User: The target is a bacterial DUF6471 domain-containing protein.

Target sequence: MKTKARQFIKSELAKQDINYVKLSKLMIDKGYNENPDTIRTKIHRGSFSFAFLLEVCDSLNINIVCLEKL

Starting minibinder sequence: GLRRRARLFLAFRGATPEEIANDPSLGKLRLFLADENGEILLDLGEVKVEAEKISDDEYTLTFTFSDGDVKEITVTREEMEENPFVLPKLQ

Every structure and every effect on binding discussed here comes from computation, not experiment. If I introduce F12Y into the binder, does binding go down?

Reply: Yes, predicted binding drops sharply. F12, in the binder's first strand, rests against target L67, whereas tyrosine finds no steady partner. The backbone hydrogen bond from binder R13 to target K69 also disappears. The added hydroxyl may be poorly suited to this nonpolar spot.

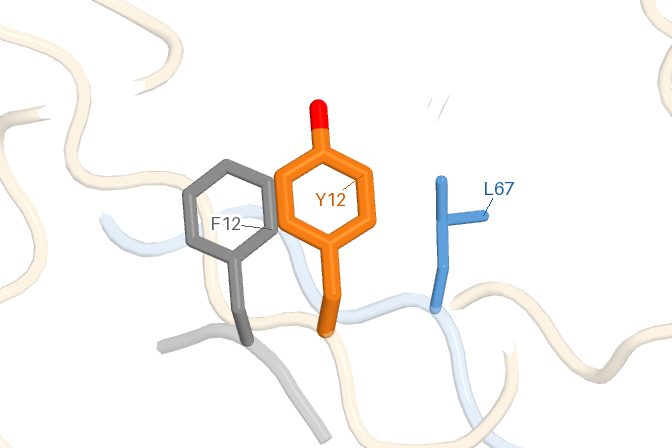
F12Y beside target L67, with the old side chain in gray, the new one in orange and target residues in blue. The close-ups each come from a single predicted structure, whose polar contacts are dashed; the description keeps to bonds found in a majority of the models.

User: After R30I, does the binder hold the target more or less avidly?

Reply: Far less avidly, the prediction suggests. R30, in the second strand, makes a backbone hydrogen bond and a salt bridge with target E68. Isoleucine has no charge to offer, but the mutant cannot be placed reliably on the target, so the cause is uncertain.

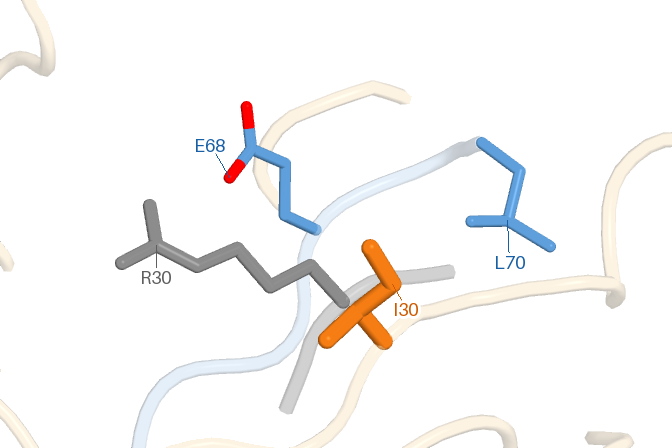
R30I with target E68 and L70.

User: Should L29V with K71F be considered a downgrade from the parent sequence?

Reply: No, it is predicted to be essentially a lateral move. In the fifth strand, F71 reaches target F50 and L54 as well as A51, which lysine already touches. In the second strand, the shorter V29 keeps target E68 but lets go of L67 and K69. A gain and a loss may be cancelling, and the parent sequence stays unchanged.

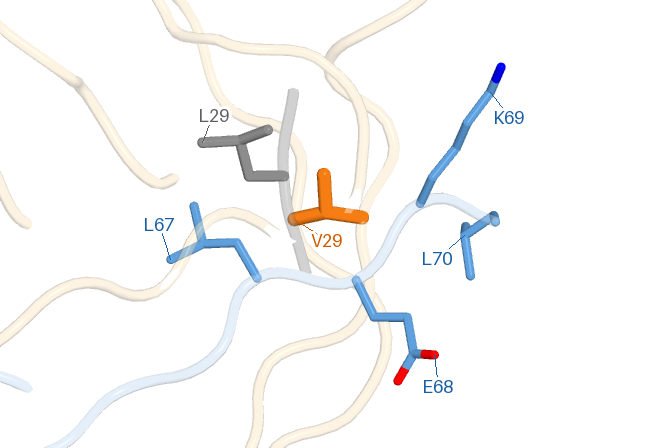
L29V with target L67, E68, K69 and L70.

User: Does R30N make the association less stable?

Reply: Yes, the modelled association becomes much less stable. Asparagine is polar, but lacks the reach and charge with which arginine meets target E68. As with isoleucine, no dependable bound arrangement emerges, so I cannot say which contacts survive.

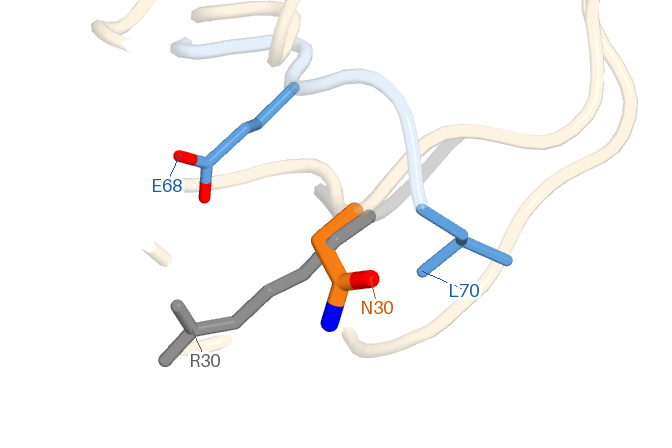
R30N laid onto the parent's pose, with target E68 and L70.

User: Does K71F alone sacrifice binding strength?

Reply: No, predicted strength improves. Lysine touches only target A51, while phenylalanine lies against F50, A51 and L54, a nonpolar patch that probably suits an aromatic ring better than a charge. Binder L31 also gains contact with target F50. The salt bridge from binder R30 to target E68 is lost, so that bridge alone is unlikely to explain the earlier results at position 30. This mutant becomes the parent sequence.

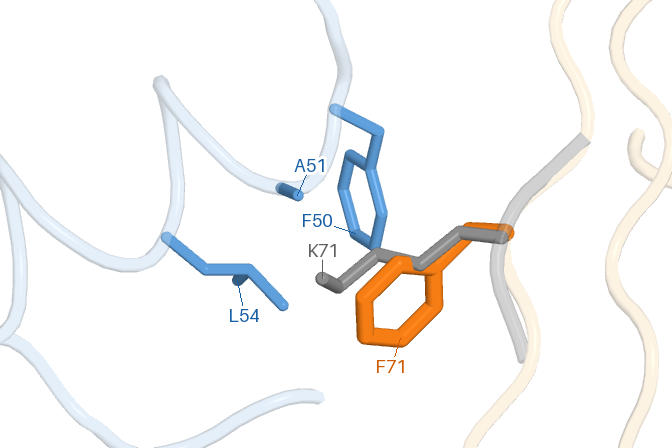
K71F with target F50, A51 and L54, the old binder laid onto the new pose.

User: So if I introduce R5Q, does binding go down?

Reply: No, it holds about steady in the prediction. Binder loop residue R5 leans on target K30 and hydrogen-bonds to its backbone, while glutamine only grazes K30 and G31. Binder R30 regains its salt bridge with target E68, which may compensate. The substitution is not kept.

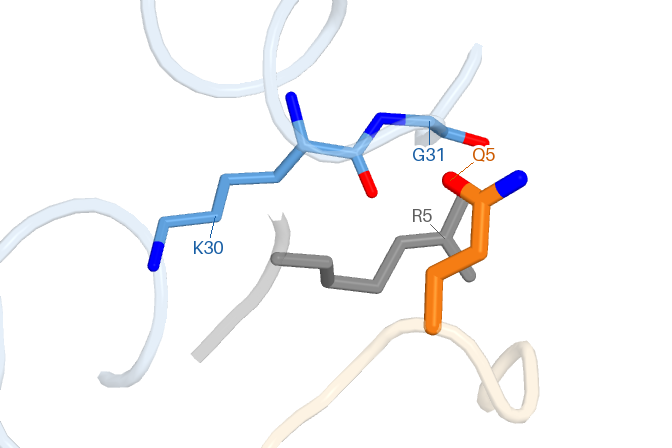
R5Q with target K30 and G31, the old binder laid onto the new pose.

User: With F12Y and L29S together, is binding more or less avid?

Reply: Much less avid, as modelled. Y12 retains the contact with target L67 here, but the small S29 only brushes the stretch from L67 to K69 where leucine sits snugly. The earlier F12Y result makes tyrosine a suspect, although this pair cannot separate the effects.

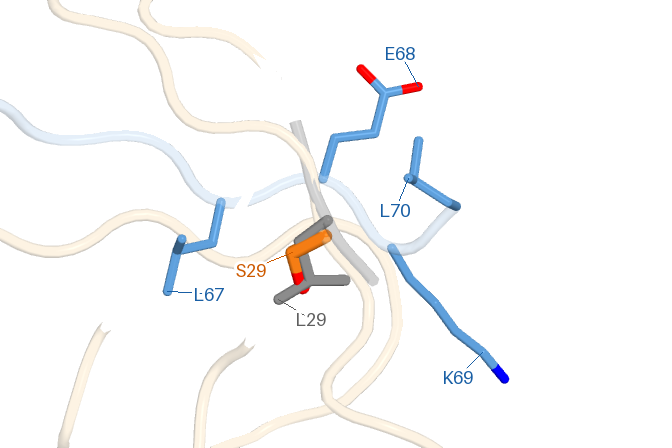
L29S alongside target L67 through L70.

User: Is the mutant carrying F9Q and L41Y a downgrade from the parent sequence?

Reply: Yes, a predicted downgrade. In the first strand, Q9 preserves the backbone hydrogen bonds to target N63 and V65 and the contact with I64. In the third, Y41 meets target F8 and I62 just as leucine does. Both substitutions add polarity near nonpolar residues, but the contacts themselves do not explain the loss.

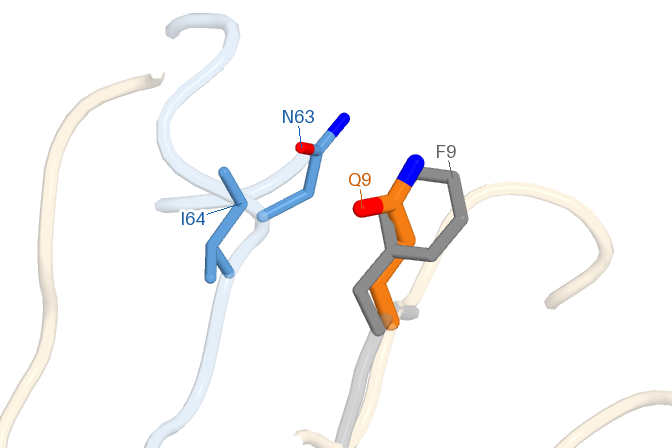
F9Q with target N63 and I64.

User: Does combining L29S with P84R destabilize the association?

Reply: Yes, the association is expected to be less stable. S29 again gives up close packing against target L67, E68 and K69. P84, in the binder's second helix, touches target I64, whereas arginine makes no lasting contact. Either substitution could contribute.

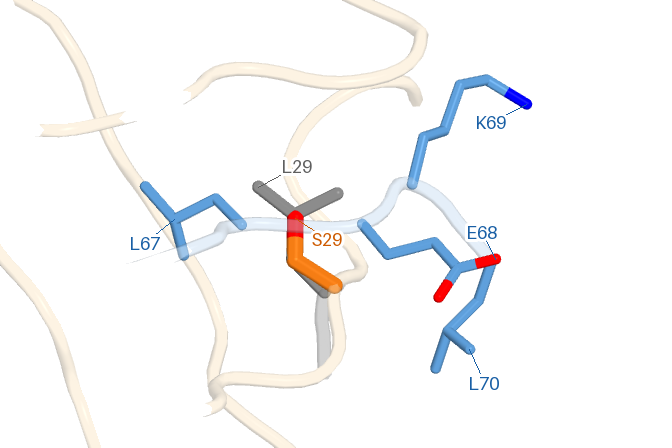
L29S near target L67, E68, K69 and L70.

User: Does pairing L29S with L42A cost binding strength?

Reply: No, computed strength improves. S29 only skims target E68, K69 and L70, and A42 in the third strand keeps target F8 while giving up K4, A5 and L53. Elsewhere, binder A15 and L26 now reach target K69, and binder L33 reaches target F8. Smaller side chains may let their neighbours settle closer, but neither substitution can take the credit alone. Both join K71F in the parent sequence.

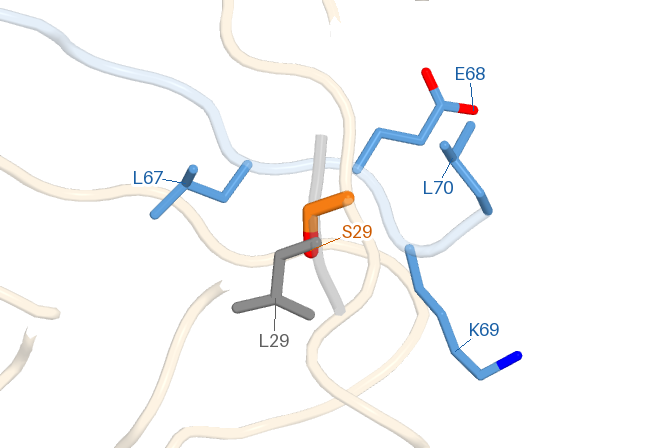
L29S and the target stretch from L67 to L70.

User: If I now introduce P84R by itself, does binding go down?

Reply: Yes, predicted binding falls steeply. In this background, neither proline nor arginine has a steady contact with the target, yet the binder shifts position. Proline restricts the backbone, so its role may be to shape the binder, though direct contacts offer no explanation.

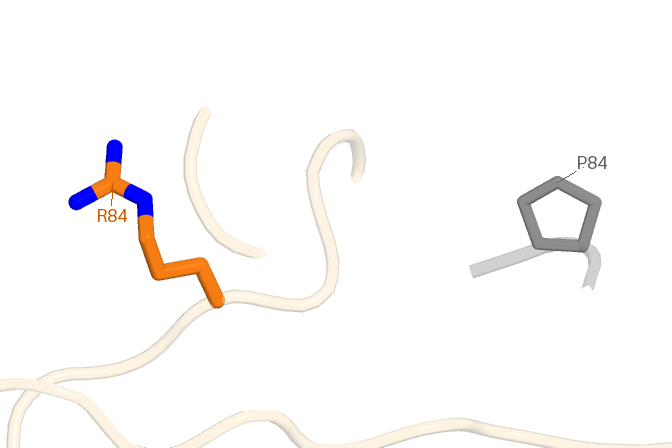
P84R, with the old binder laid onto the new pose and no target residue near enough to draw.

User: After F12Y on this parent sequence, does the binder bind more or less avidly?

Reply: Far less avidly, according to the prediction. Y12 loses the contact with target L67, and the binder moves. Its backbone pairing changes too: binder F9 loses its hydrogen bond to target N63 and gains one to C66, while binder R30 gains one to target L67. This suggests that even an added hydroxyl can disturb how the strands line up.

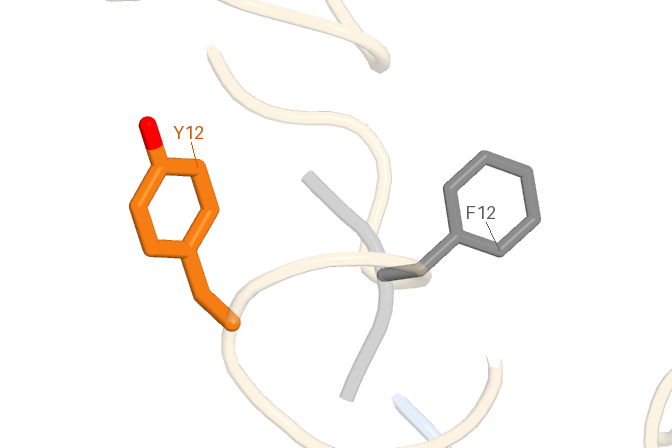
F12Y, with the old binder laid onto the new pose and no target residue within drawing range.

User: Should F71D count as a downgrade?

Reply: Yes, a large predicted downgrade. Aspartate still touches target F50 but loses the ring's contacts with A51 and L54. The salt bridge between binder D67 and target K2 also goes. Since phenylalanine outperforms both lysine and aspartate, this patch appears to prefer a large nonpolar group to either charge.

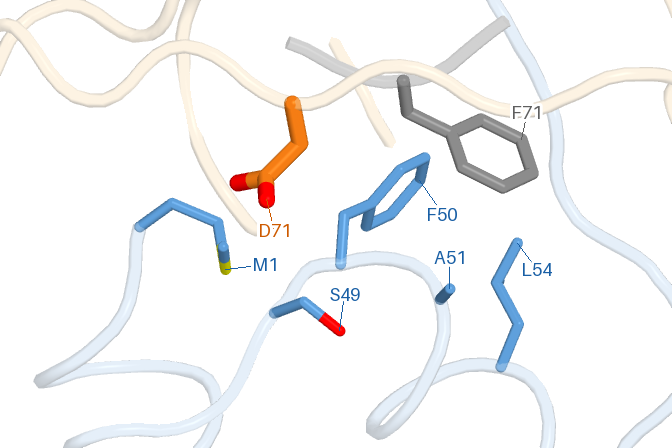
F71D with target M1, S49, F50, A51 and L54.

User: Does L8I make the complex less stable?

Reply: Yes, its computed stability is much lower. L8, in the loop before the binder's first strand, touches target L54. Isoleucine keeps that contact and adds N63 and V65, so lost packing does not explain the result. Branching close to the backbone might fit this loop poorly.

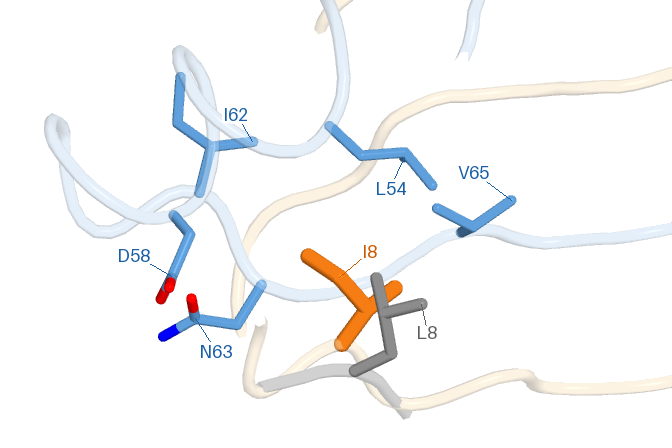
L8I with target L54, D58, I62, N63 and V65.

User: Does A11L sacrifice binding strength?

Reply: Yes, a great deal of predicted strength is lost. Leucine keeps this first-strand position's backbone hydrogen bonds to target V65 and L67 and its contact with C66, and it also reaches I64. Nothing in those contacts accounts for the drop, though a bulky side chain could crowd the paired strands.

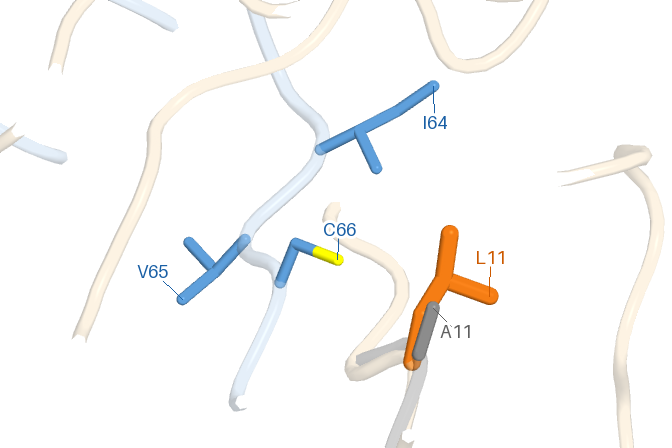
A11L with target I64, V65 and C66.

User: If I introduce L31H and A42K together, does binding go down?

Reply: Yes, it drops heavily in the prediction. In the parent sequence, second-strand L31 nestles against target F50, V65 and L67, and A42 touches target F8. The mutant has no trustworthy placement, so its contacts are unknown. Polar or charged groups plausibly suit these greasy surfaces poorly, but the blame cannot be divided.

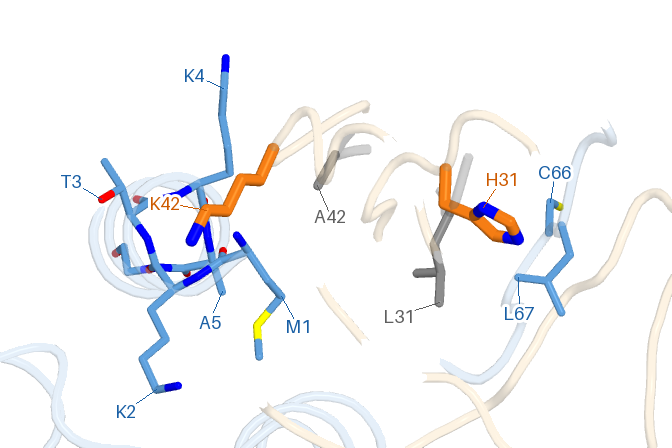
L31H and A42K laid onto the parent's pose, with target M1 through R6, C66 and L67.

User: Does F12Y with E36K make binding more or less avid?

Reply: Predicted binding is far less avid. Y12 stays against target L67, while binder loop position 36 trades a glancing contact with target I64 for one with N63. Backbone hydrogen bonds are lost from binder R7 and F9 to target N63, and from binder R13 to target K69. That resembles other F12Y mutants and leaves the effect of E36K unresolved.

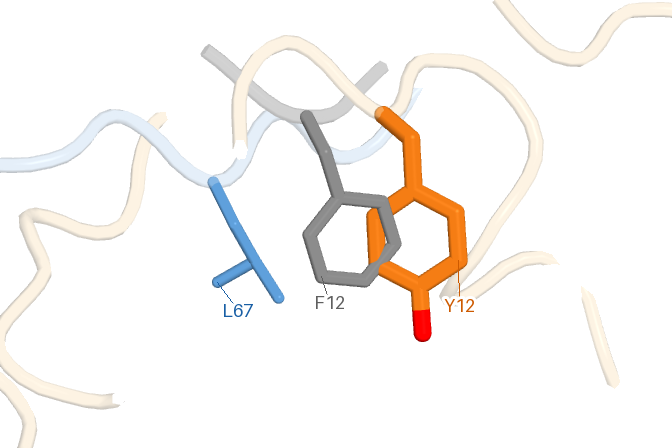
F12Y next to target L67.

User: Would G14Y be a step down from the parent sequence?

Reply: Yes, a big step down, as modelled. G14, in the loop after the first strand, scarcely meets target K69. Tyrosine rests on target E68, but the binder shifts, separating binder L8 from target L54 and breaking the hydrogen bond from binder R7 to target N63. The loop may need glycine's small size or flexibility.

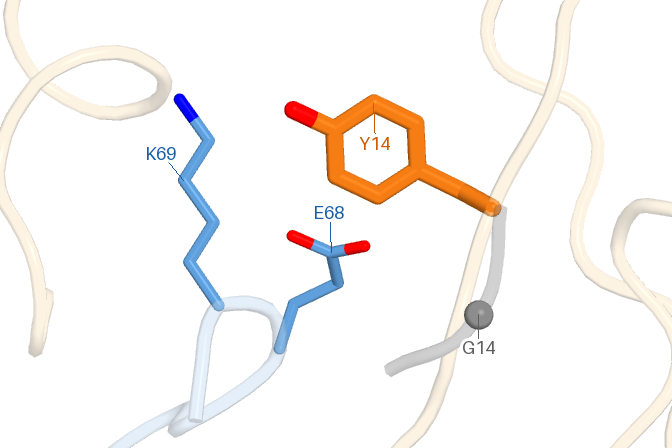
G14Y with target E68 and K69, the old binder laid onto the new pose.

User: Do L10P and P84R together make the association less stable?

Reply: Yes, it is predicted to be far less stable. First-strand L10 lies against target V65, and proline loses that contact. Position 84 has no steady target partner before or after. Proline lacks a backbone NH and often disrupts strands, but P84R is already very damaging alone, so the share due to L10P is unknown.

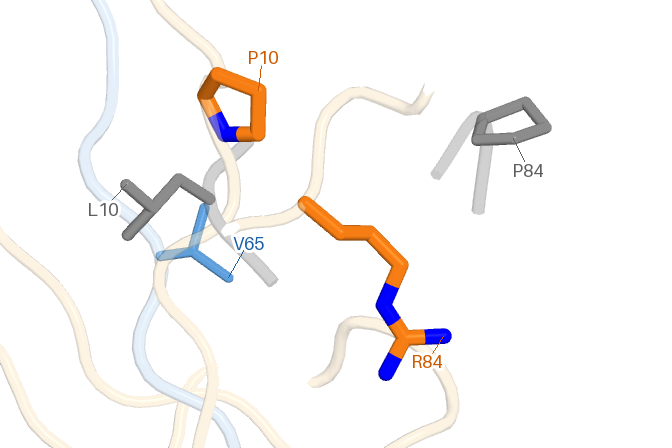
The L10P and P84R mutant, with target V65.

User: Which design comes out best overall, and what does this target want from a binder?

Reply: The best carries L29S, L42A and K71F. It is predicted to bind far better than the starting design, and its interface is modelled with confidence.

Final sequence: GLRRRARLFLAFRGATPEEIANDPSLGKSRLFLADENGEILADLGEVKVEAEKISDDEYTLTFTFSDGDVFEITVTREEMEENPFVLPKLQ

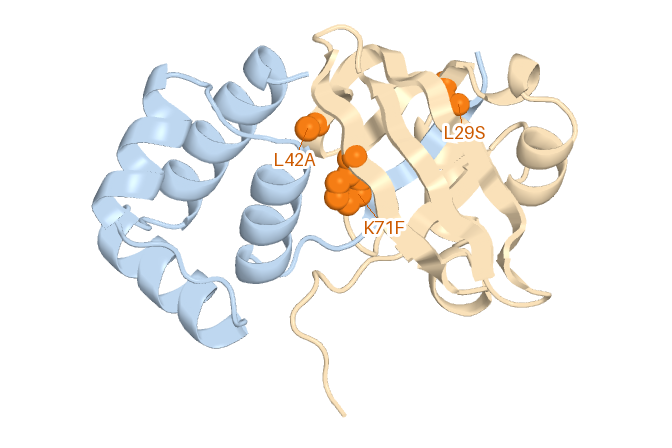
The whole final complex, with the target in pale blue, the binder in pale orange and the side chains changed by L29S, L42A and K71F as orange spheres.

The predictions favor a binder that pairs its backbone with the target's final stretch, from N63 to L70. Binder F9, A11 and R13 hydrogen-bond to target N63, V65, L67 and K69, while binder K28, R30, F32 and A34 bond to the alternating residues L70, E68, C66 and I64.

Around that pairing, they favor nonpolar side chains: binder L10 on target V65, F12 on target L67, L31 on target F50, V65 and L67, and L41 on target F8 and I62. The clearest single gain is phenylalanine at binder position 71, covering target F50, A51 and L54. Nearby, binder D67 supplies a negative charge for target K2. The small binder residues S29 and A42 are favored as a pair, although neither is assessed alone.

The predictions also favor keeping binder L8, A11, G14, R30 and P84, even where contacts do not reveal why. They argue against a hydroxyl on the ring at position 12, a charge at 71, and extra bulk at 11 or 14. Less certainly, because the substitutions come in pairs, they disfavor added polarity at 9 and 41 or at 31 and 42. Extra contact is not enough by itself: the favored designs cover the target's nonpolar patches while leaving the strand pairing undisturbed.